The target is phytoene synthase from Ponticaulis, possibly just one domain of it.

Target sequence: MPETKRKSPDFFKSLNSFARHSHQTIWLATGFLESGQRKRSLMILCLDGEFHRIATTISEAMVAQIRLQWWRDEIENILAGKETQQTDPALSLEGLLLDHDVEPRVILDLINAYDDVIAGDEPDYGGALFRLLMNDAETDETRCANLLGRYFQTTNAGAPDRQSLNGLKQCLQEKNDTRWPWMCLLEFAADWESKAEAHALVRRWRYWKAFLAGEKRLLKKLERL

Starting minibinder: MSRAEDAYQAQFALFAAAGARTPEESEAILRRLSRSDLAYLFELVDDINEEEGIDPAEYGLAVSDEEFDRMTTDEKIAIIAGQIRVIADDYRR

Computed backbone of the complex, before any changes:
């Protein structure tokens, strides 16, 4: 029984391994999503990992920009019914556009954020990433996604944005089951700031406990920051 | 409906079994899991082993996906409980 490669168990096993290595903390939330949302999220993380690699590891800016343009062209190719490359990022893009009905504009916003990284402009790849992860046809979490993405991005850069953190406290007060797995990533806010690295068992345990404990307990924890 | 519930149950079992004082207690905890929960837990354990550089073959606990699928429930539980114990010991180092 041949399956389309982008729907096969082997493909998603590969995506899971990739996301676990490229987005170690964000990946924890994917384990608490329903199956369709988990698959969608793993595809998004695969794309973000590829765009980030292009923007940060290619020394020639023009070469990096050409590579990102190939991804814009690939969006058009997929929508025109042309064959996709059989790489994990290309299959992920195809799955997002065709199986999950992700609007091309939302993916383009992420690509454009990485063009800003290449150009040395003020990028917002955190916000673009979390808008992709947290929004779909039924859900508009744009405000909280922007706050979470900015806090994550600025904290990784060593300059945590306290206004975003204060806004996230409001997102927790608004109780929302759809945003909750992503909001639980804030269990690790202090670890992000200190760059602490914990054993994989401990990281999973902390996320699981935070998920069960609920918004009120996490909010109290954030108030100490 | 989709199932965050399997993720819940498997992860709860992971932590309870890791904290158990005896191998028998670990196995008893895992015996409560459904077949799908055991399969998901095997994936979780495999992920942790990779992240921490733990090789189950060094402990006589390596099994392929094909071998695991052919195992009885008791055999699956014994393998998973053993690997969880190795992970717990690794954490304490």
């Amino acid at each position: 029984m041949p399956e389309t490669k982008r729907k096969s168990p082997d493909f998603f096993k590969s995506l899971n391994s990739f996301a676990r290595h490229s987005h170690q903390t964000i990946w924890l939330a994917t384990g608490f999503l329903e199956s369709g949302q988990r698959k969608r999220s793993l595809m998004i993380l695969c794309l973000d990992g590829e765009f980030h690699r292009i923007a940060t590891t290619i020394s020639e800016a023009m070469v990096a920009q050409i590579r990102l343009q190939w991804w814009r062209d690939e969006i058009e190719n997929i929508l025109a019914g042309k064959e996709t490359q059989q790489t994990d990022p290309a299959l992920s893009l195809e799955g997002l556009l065709l199986d999950h009905d992700v609007e091309p504009r939302v993916i383009l916003d992420l690509i454009n954020a990485y063009d800003d990284v290449i150009a040395g402009d003020e990028p917002d790849y955190g916000g673009a990433l979390f808008r992709l992860l947290m929004n779909d046809a039924e859900t508009d979490e744009t405000r909280c996604a922007n706050l979470l993405g900015r806090y994550f991005q600025t904290t990784n850069a060593g300059a945590p944005d306290r206004q975003s953190l204060n806004g996230l406290k409001q997102c927790l007060q608004e109780k929302n089951d759809t945003r909750w797995p992503w909001m639980c990533l804030l269990e690790f806010a202090a670890d992000w700031e200190s760059k602490a690295e914990a054993h994989a068992l401990v990281r999973r345990w902390r996320y699981w406990k935070a998920f069960l404990a609920g918004e009120k307990r996490l909010l109290k924890k954030l108030e100490r920051l | 409906m989709s199932r965050a519930e399997d993720a819940y149950q498997a992860q709860f079992a992971l932590f309870a079994a890791a904290g158990a004082r005896t191998p028998e207690e670990s196995e008893a905890i895992l015996r409560r899991l459904s077949r799908s929960d055991l399969a998901y837990l095997f994936e979780l354990v495999d992920d942790i082993n990779e992240e921490e550089g733990i090789d189950p073959a060094e402990y006589g606990l390596a099994v392929s996906d094909e071998e695991f699928d052919r195992m009885t429930t008791d055999e699956k539980i014994a393998i998973i409980a053993g690997q969880i114990r190795v992970i717990a010991d690794d954490y304490r180092r």

All structures and outcomes here are computed predictions about the binding interface, and none has been measured.

The first step pairs two swaps, D47S and D90S. In the starting design, our initial reference, D47 hydrogen-bonds to the target's N16 and forms a salt bridge with its R20, while D90 hydrogen-bonds to its H199. After the swaps, the binder shows a large loss in predicted affinity. It can no longer be placed on the target with confidence. Serine lacks aspartate's charge and reach, which may explain the loss, but neither swap can be blamed alone.

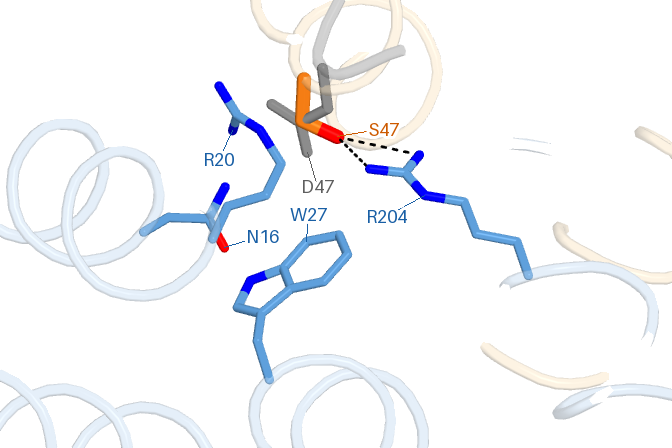
D47S near the target's N16, W27, R20 and R204, with the old side chain in gray, the new one in orange and target residues in blue. Here and below, any dashes link polar atoms that lie close in one sampled model; a bond that most other predictions lack is treated as absent in the text.

Next is S2G, in the binder's opening loop, where serine hydrogen-bonds to the target's E34. In this variant, the modelled bond with the target is stronger, so it becomes the reference. Glycine makes no lasting contact. The hydrogen bond seems dispensable, and a more flexible loop may help, though the contacts don't explain the gain.

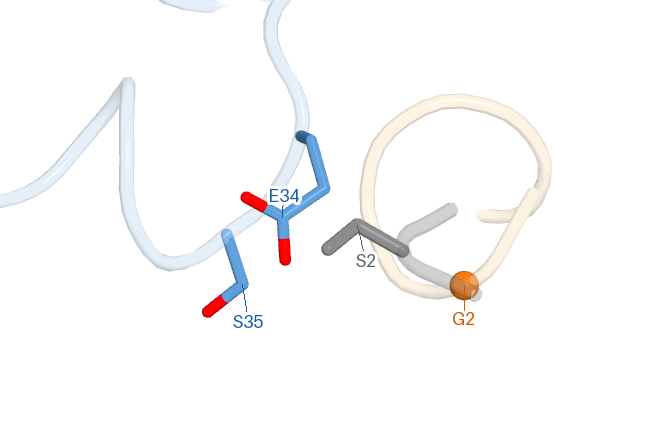
S2G beside the target's E34 and S35.

S26A changes a residue in the binder's second helix that has no regular contact with the target. If I had to sum up the prediction in a word, it'd be neutral. Alanine makes no contact either, which is probably why so little changes. The reference keeps its serine.

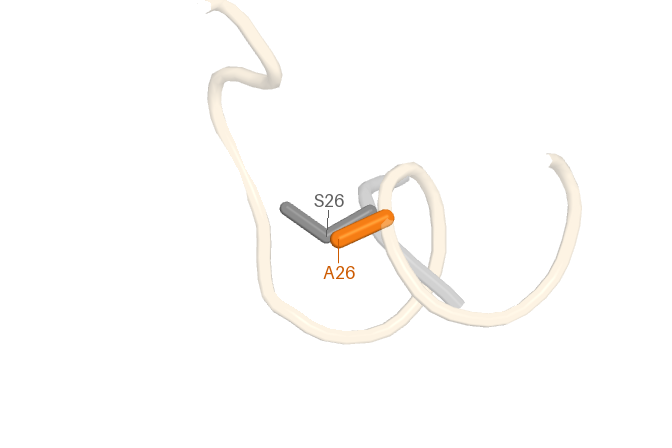
S26A, with no target residue near enough to draw.

D90E lengthens the acid in the binder's fifth helix that hydrogen-bonds to the target's H199. With it in place, predicted binding is far weaker than for the reference. No reliable bound arrangement emerges, and D90 stays. Since glutamate keeps the charge, the position seems to depend on aspartate's exact reach.

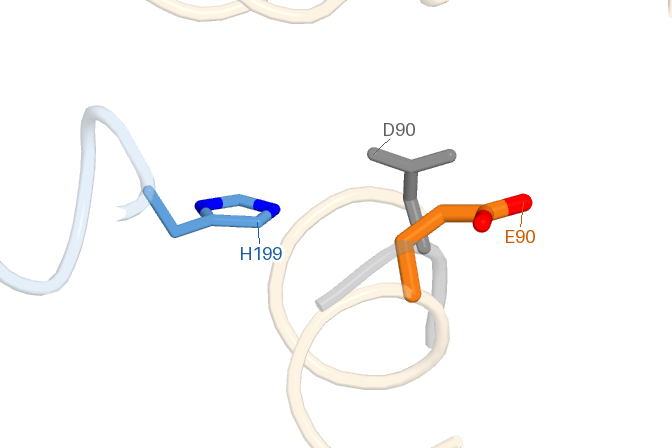
D90E and the target's H199.

R3Y and Y91N come together. The binder's R3 has no stable partner, while its Y91 rests against the target's H199 and V202. With both swaps, the binder is expected to bind more tightly, and both enter the reference. Y3 hydrogen-bonds to the backbone of the target's D177 and lies against that residue, P181 and F211. N91 keeps H199 but trades V202 for L201. Either the new aromatic contact or the smaller side chain at 91 could be responsible.

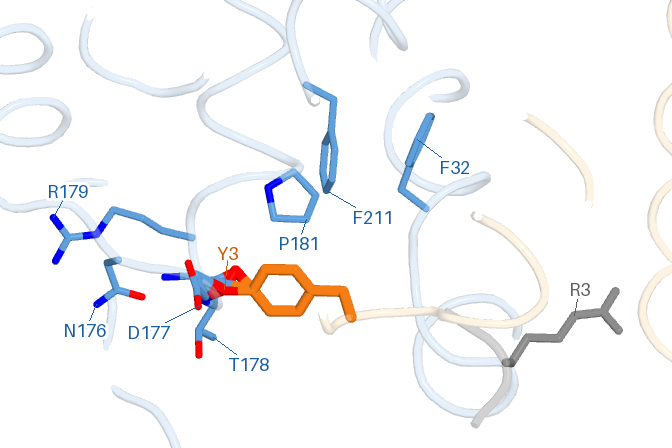
R3Y near the target's D177, P181 and F211, with the old binder overlaid on the new pose.

N91F replaces the asparagine that now touches the target's H199 and L201. The way I see it, this is a predicted loss for binding, so N91 stays. Phenylalanine sits against H199 and V202, as the original tyrosine did. A bulky ring apparently gives up the L201 contact without enough in return.

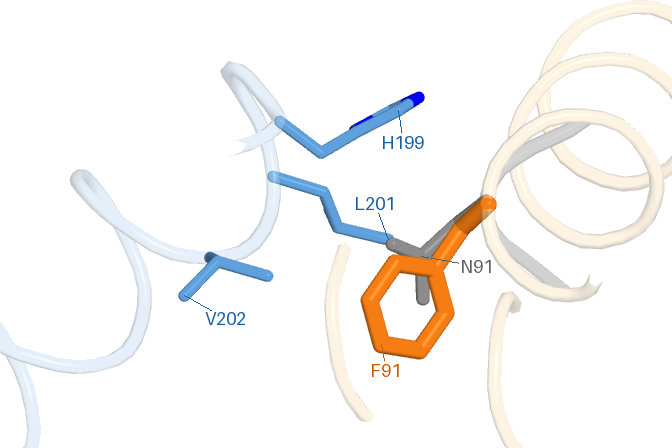
N91F among the target's H199, L201 and V202.

I87L changes the branching of a fifth-helix side chain that leans on the target's L201. After this swap, the binder shows lower predicted affinity than the reference, which keeps I87. Leucine only grazes the target's H199. The binder's I48 picks up L201, but its D46 loses a salt bridge to the target's K13. Isoleucine's shape seems to fit better, even though both residues are hydrophobic.

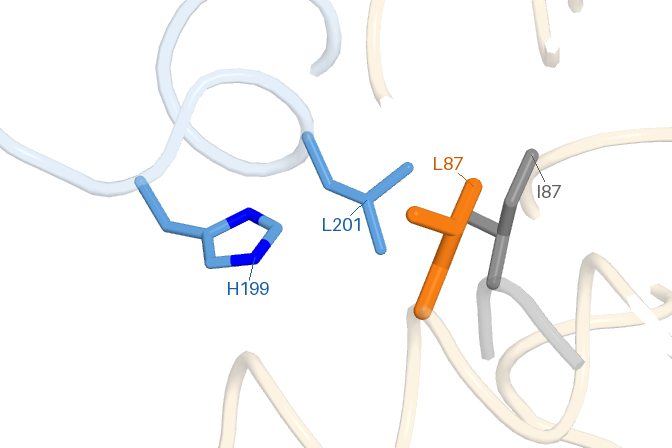
I87L beside the target's H199 and L201.

The next step combines Y8F and D90L. Y8, in the binder's first helix, contacts the target's L212, and D90 holds the hydrogen bond to H199. In this variant, the computed bond is far weaker, and neither swap is kept. F8 shifts to the target's F32 and F211, while L90 finds no partner. The binder's N91 gains a hydrogen bond to H199 but leaves L201, and its E51 loses a salt bridge to the target's R203. Given D90E, I suspect the missing aspartate, though Y8F may contribute.

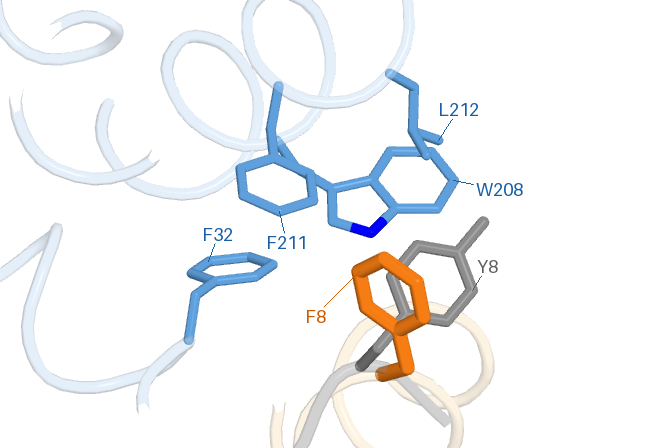
Y8F among the target's F32, W208, F211 and L212.

Q11Y puts a ring in the first helix, where glutamine lies against the target's F32 and W208. In a word, the predicted result is better, and this becomes the reference. Tyrosine keeps both contacts and adds the target's R204, while the binder's A7 now meets F32. A flat ring plausibly fills the space between aromatic residues and an arginine better than glutamine can.

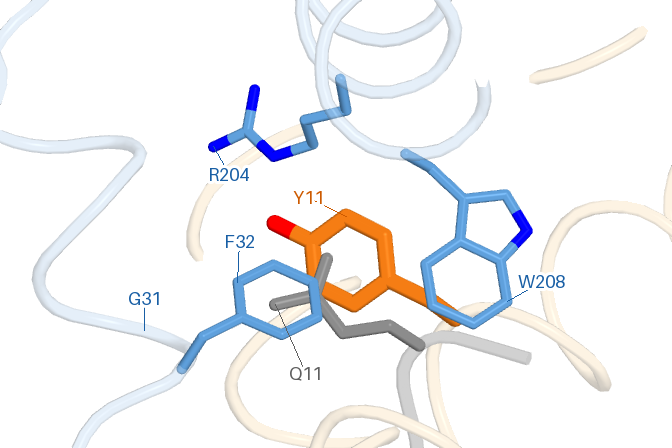
Q11Y with the target's G31, F32, R204 and W208.

M1N alters the binder's first residue, which just brushes the target's D177. With asparagine in place, modelled binding is far weaker, so M1 stays. The variant has no trustworthy placement on the target. Methionine's faint contact doesn't explain so large an effect.

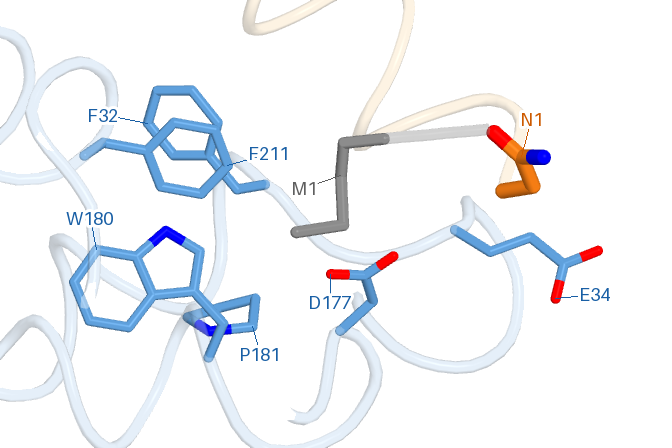
M1N near the target's F32, D177, W180 and F211, with the variant overlaid on the earlier design's pose.

Y3R restores the starting residue at a loop position where tyrosine, in the current reference, only skims the target's F32 and L33. With this swap, the binder is expected to bind far less tightly, and Y3 is retained. Arginine settles against the target's F211. This suggests that R3Y contributed to the earlier paired gain, although tyrosine's shifting contacts leave the reason unclear.

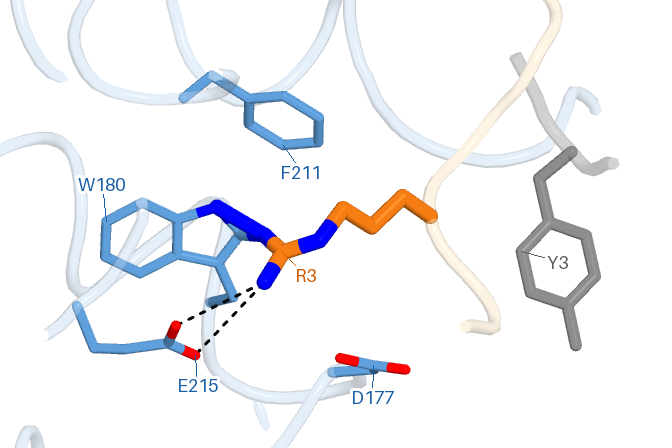
Y3R near the target's D177, W180, F211 and E215, with the old binder overlaid on the new pose.

F15L removes a first-helix ring that nestles among the target's L201, R204, W205 and W208. As I read the prediction, it is a heavy loss for binding, and the reference keeps F15. The model finds no convincing way to seat this binder. Leucine is probably too small, and not flat enough, for a pocket lined with tryptophans.

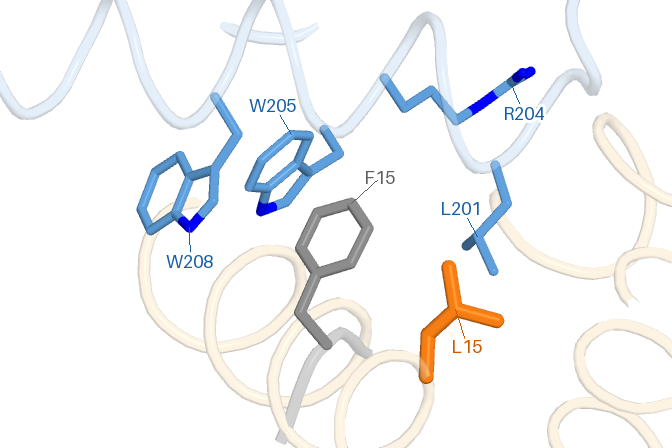
F15L among the target's L201, R204, W205 and W208, with the variant overlaid on the earlier design's pose.

G19A and Y40K arrive as a pair. The binder's G19 stays clear of the target, while Y40, in its third helix, hydrogen-bonds to the backbone of the target's G31. After these swaps, predicted affinity falls, and both are dropped. Neither new residue holds a contact, although the binder's I48 gains one with the target's L201. The lost hydrogen bond is a plausible cause, but an effect of alanine can't be excluded.

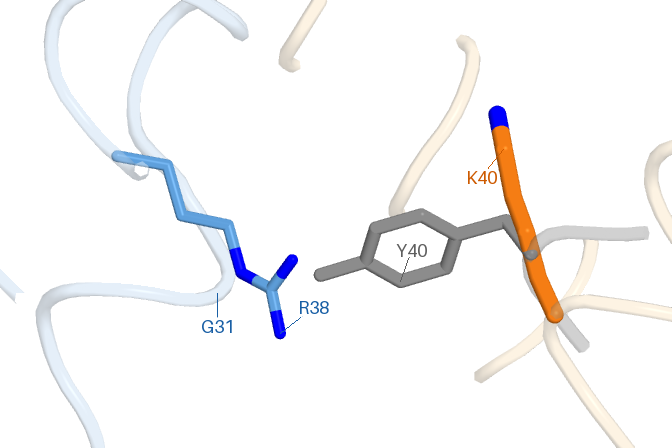
Y40K near the target's G31 and R38.

N91S shortens the side chain that touches the target's H199 and L201. In this variant, the predicted bond is weaker, so asparagine stays. Serine reaches only H199, and the binder's I48 again takes up L201. Of the residues tried at 91, only asparagine contacts L201, which suggests that its intermediate size suits the spot.

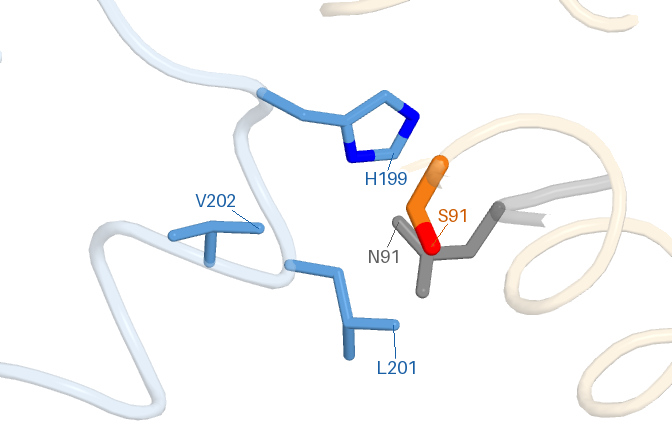
N91S beside the target's H199, L201 and V202.

E50K reverses a charge in the third helix, where glutamate hydrogen-bonds to the target's S17 and forms a salt bridge with its R20. Summed up briefly, the prediction is much worse, and E50 remains. Lysine brings a positive charge close to R20. The binder's E51 also loses its bridge to R20, and its I48 leaves the target's A200. Repulsion likely unsettles this whole stretch of helix.

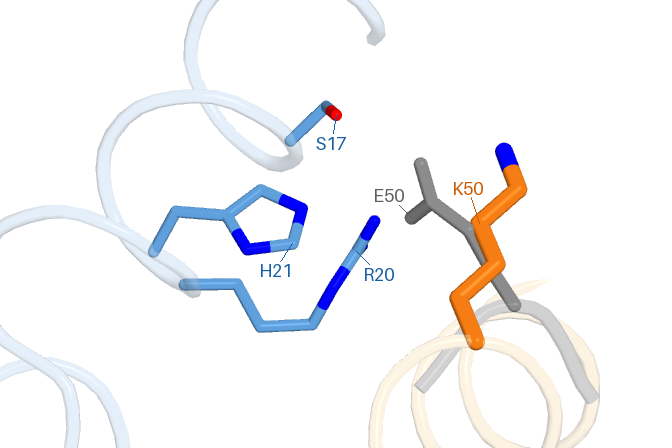
E50K facing the target's S17, R20 and H21.

Y8N and Y11W change neighboring rings on the first helix. Y8 lies against the target's W208 and L212, and Y11 against its F32, R204 and W208. With both in place, computed binding is far weaker, and the tyrosines stay. No dependable pose comes out. Asparagine may leave a hydrophobic surface uncovered, or tryptophan may crowd its site, and this step can't separate the two.

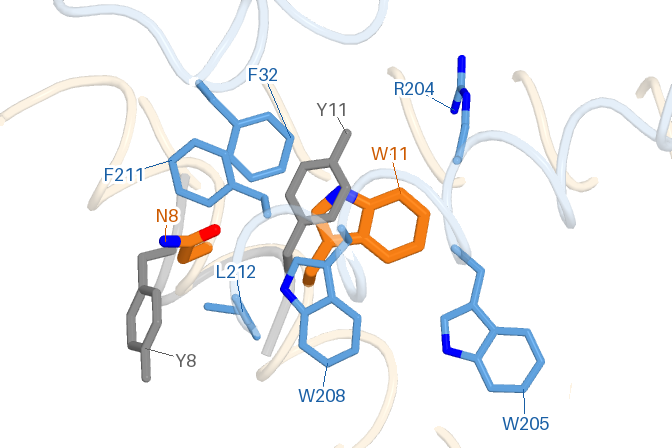
Y8N and Y11W near the target's F32, R204, W208 and L212.

A7Y enlarges a small first-helix residue that touches the target's F32. With it, the binder is expected to bind less tightly, so A7 is kept. Tyrosine contacts the target's G31 in place of F32, which suggests there is too little room for a ring where alanine sits.

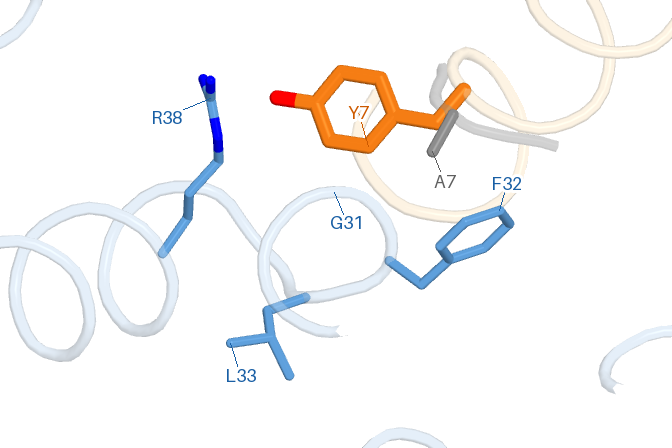
A7Y near the target's G31, F32, L33 and R38.

The best design overall carries S2G, R3Y, Q11Y and Y91N. It has a confidently modelled interface and is predicted to bind far better than the starting design.

Final sequence: MGYAEDAYQAYFALFAAAGARTPEESEAILRRLSRSDLAYLFELVDDINEEEGIDPAEYGLAVSDEEFDRMTTDEKIAIIAGQIRVIADDNRR

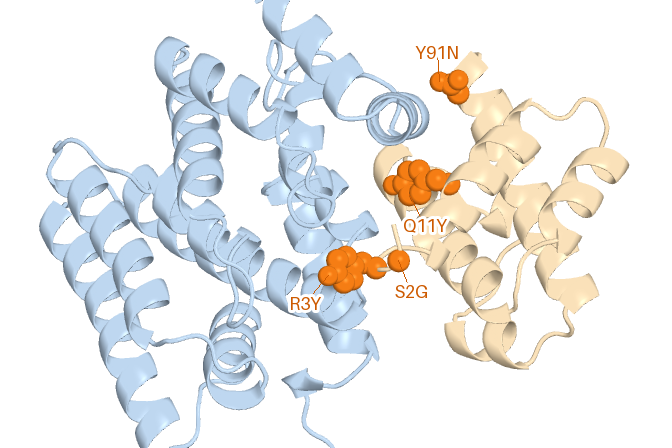
The final complex, with the target in pale blue, the binder in pale orange and the side chains that differ from the start as orange spheres.

So what does this target want? The predictions favor aromatic side chains on the binder's first helix, covering the target's F32, L201, R204, W205, W208 and L212. The clearest cases are phenylalanine at binder position 15 and tyrosine at 11, supported by Y8, F12 and L14, with a small alanine at 7.

They also favor acids facing the target's positive charges. The binder's D47, E50 and E51 gather around the target's R20, with E51 also reaching R204. Its E43 and D65 pair with the target's R38 and K13, though neither is tested by a swap.

Around the target's H199 and L201, precise shape appears to matter: isoleucine at binder position 87, aspartate at 90 and asparagine at 91. In the binder's opening loop, the predictions prefer M1, G2 and Y3, for reasons the contacts leave open. The swaps to avoid put a positive charge beside the target's R20, remove the ring at binder position 15, add bulk at 7, or resize the side chains at 90 and 91, even when the replacement looks conservative.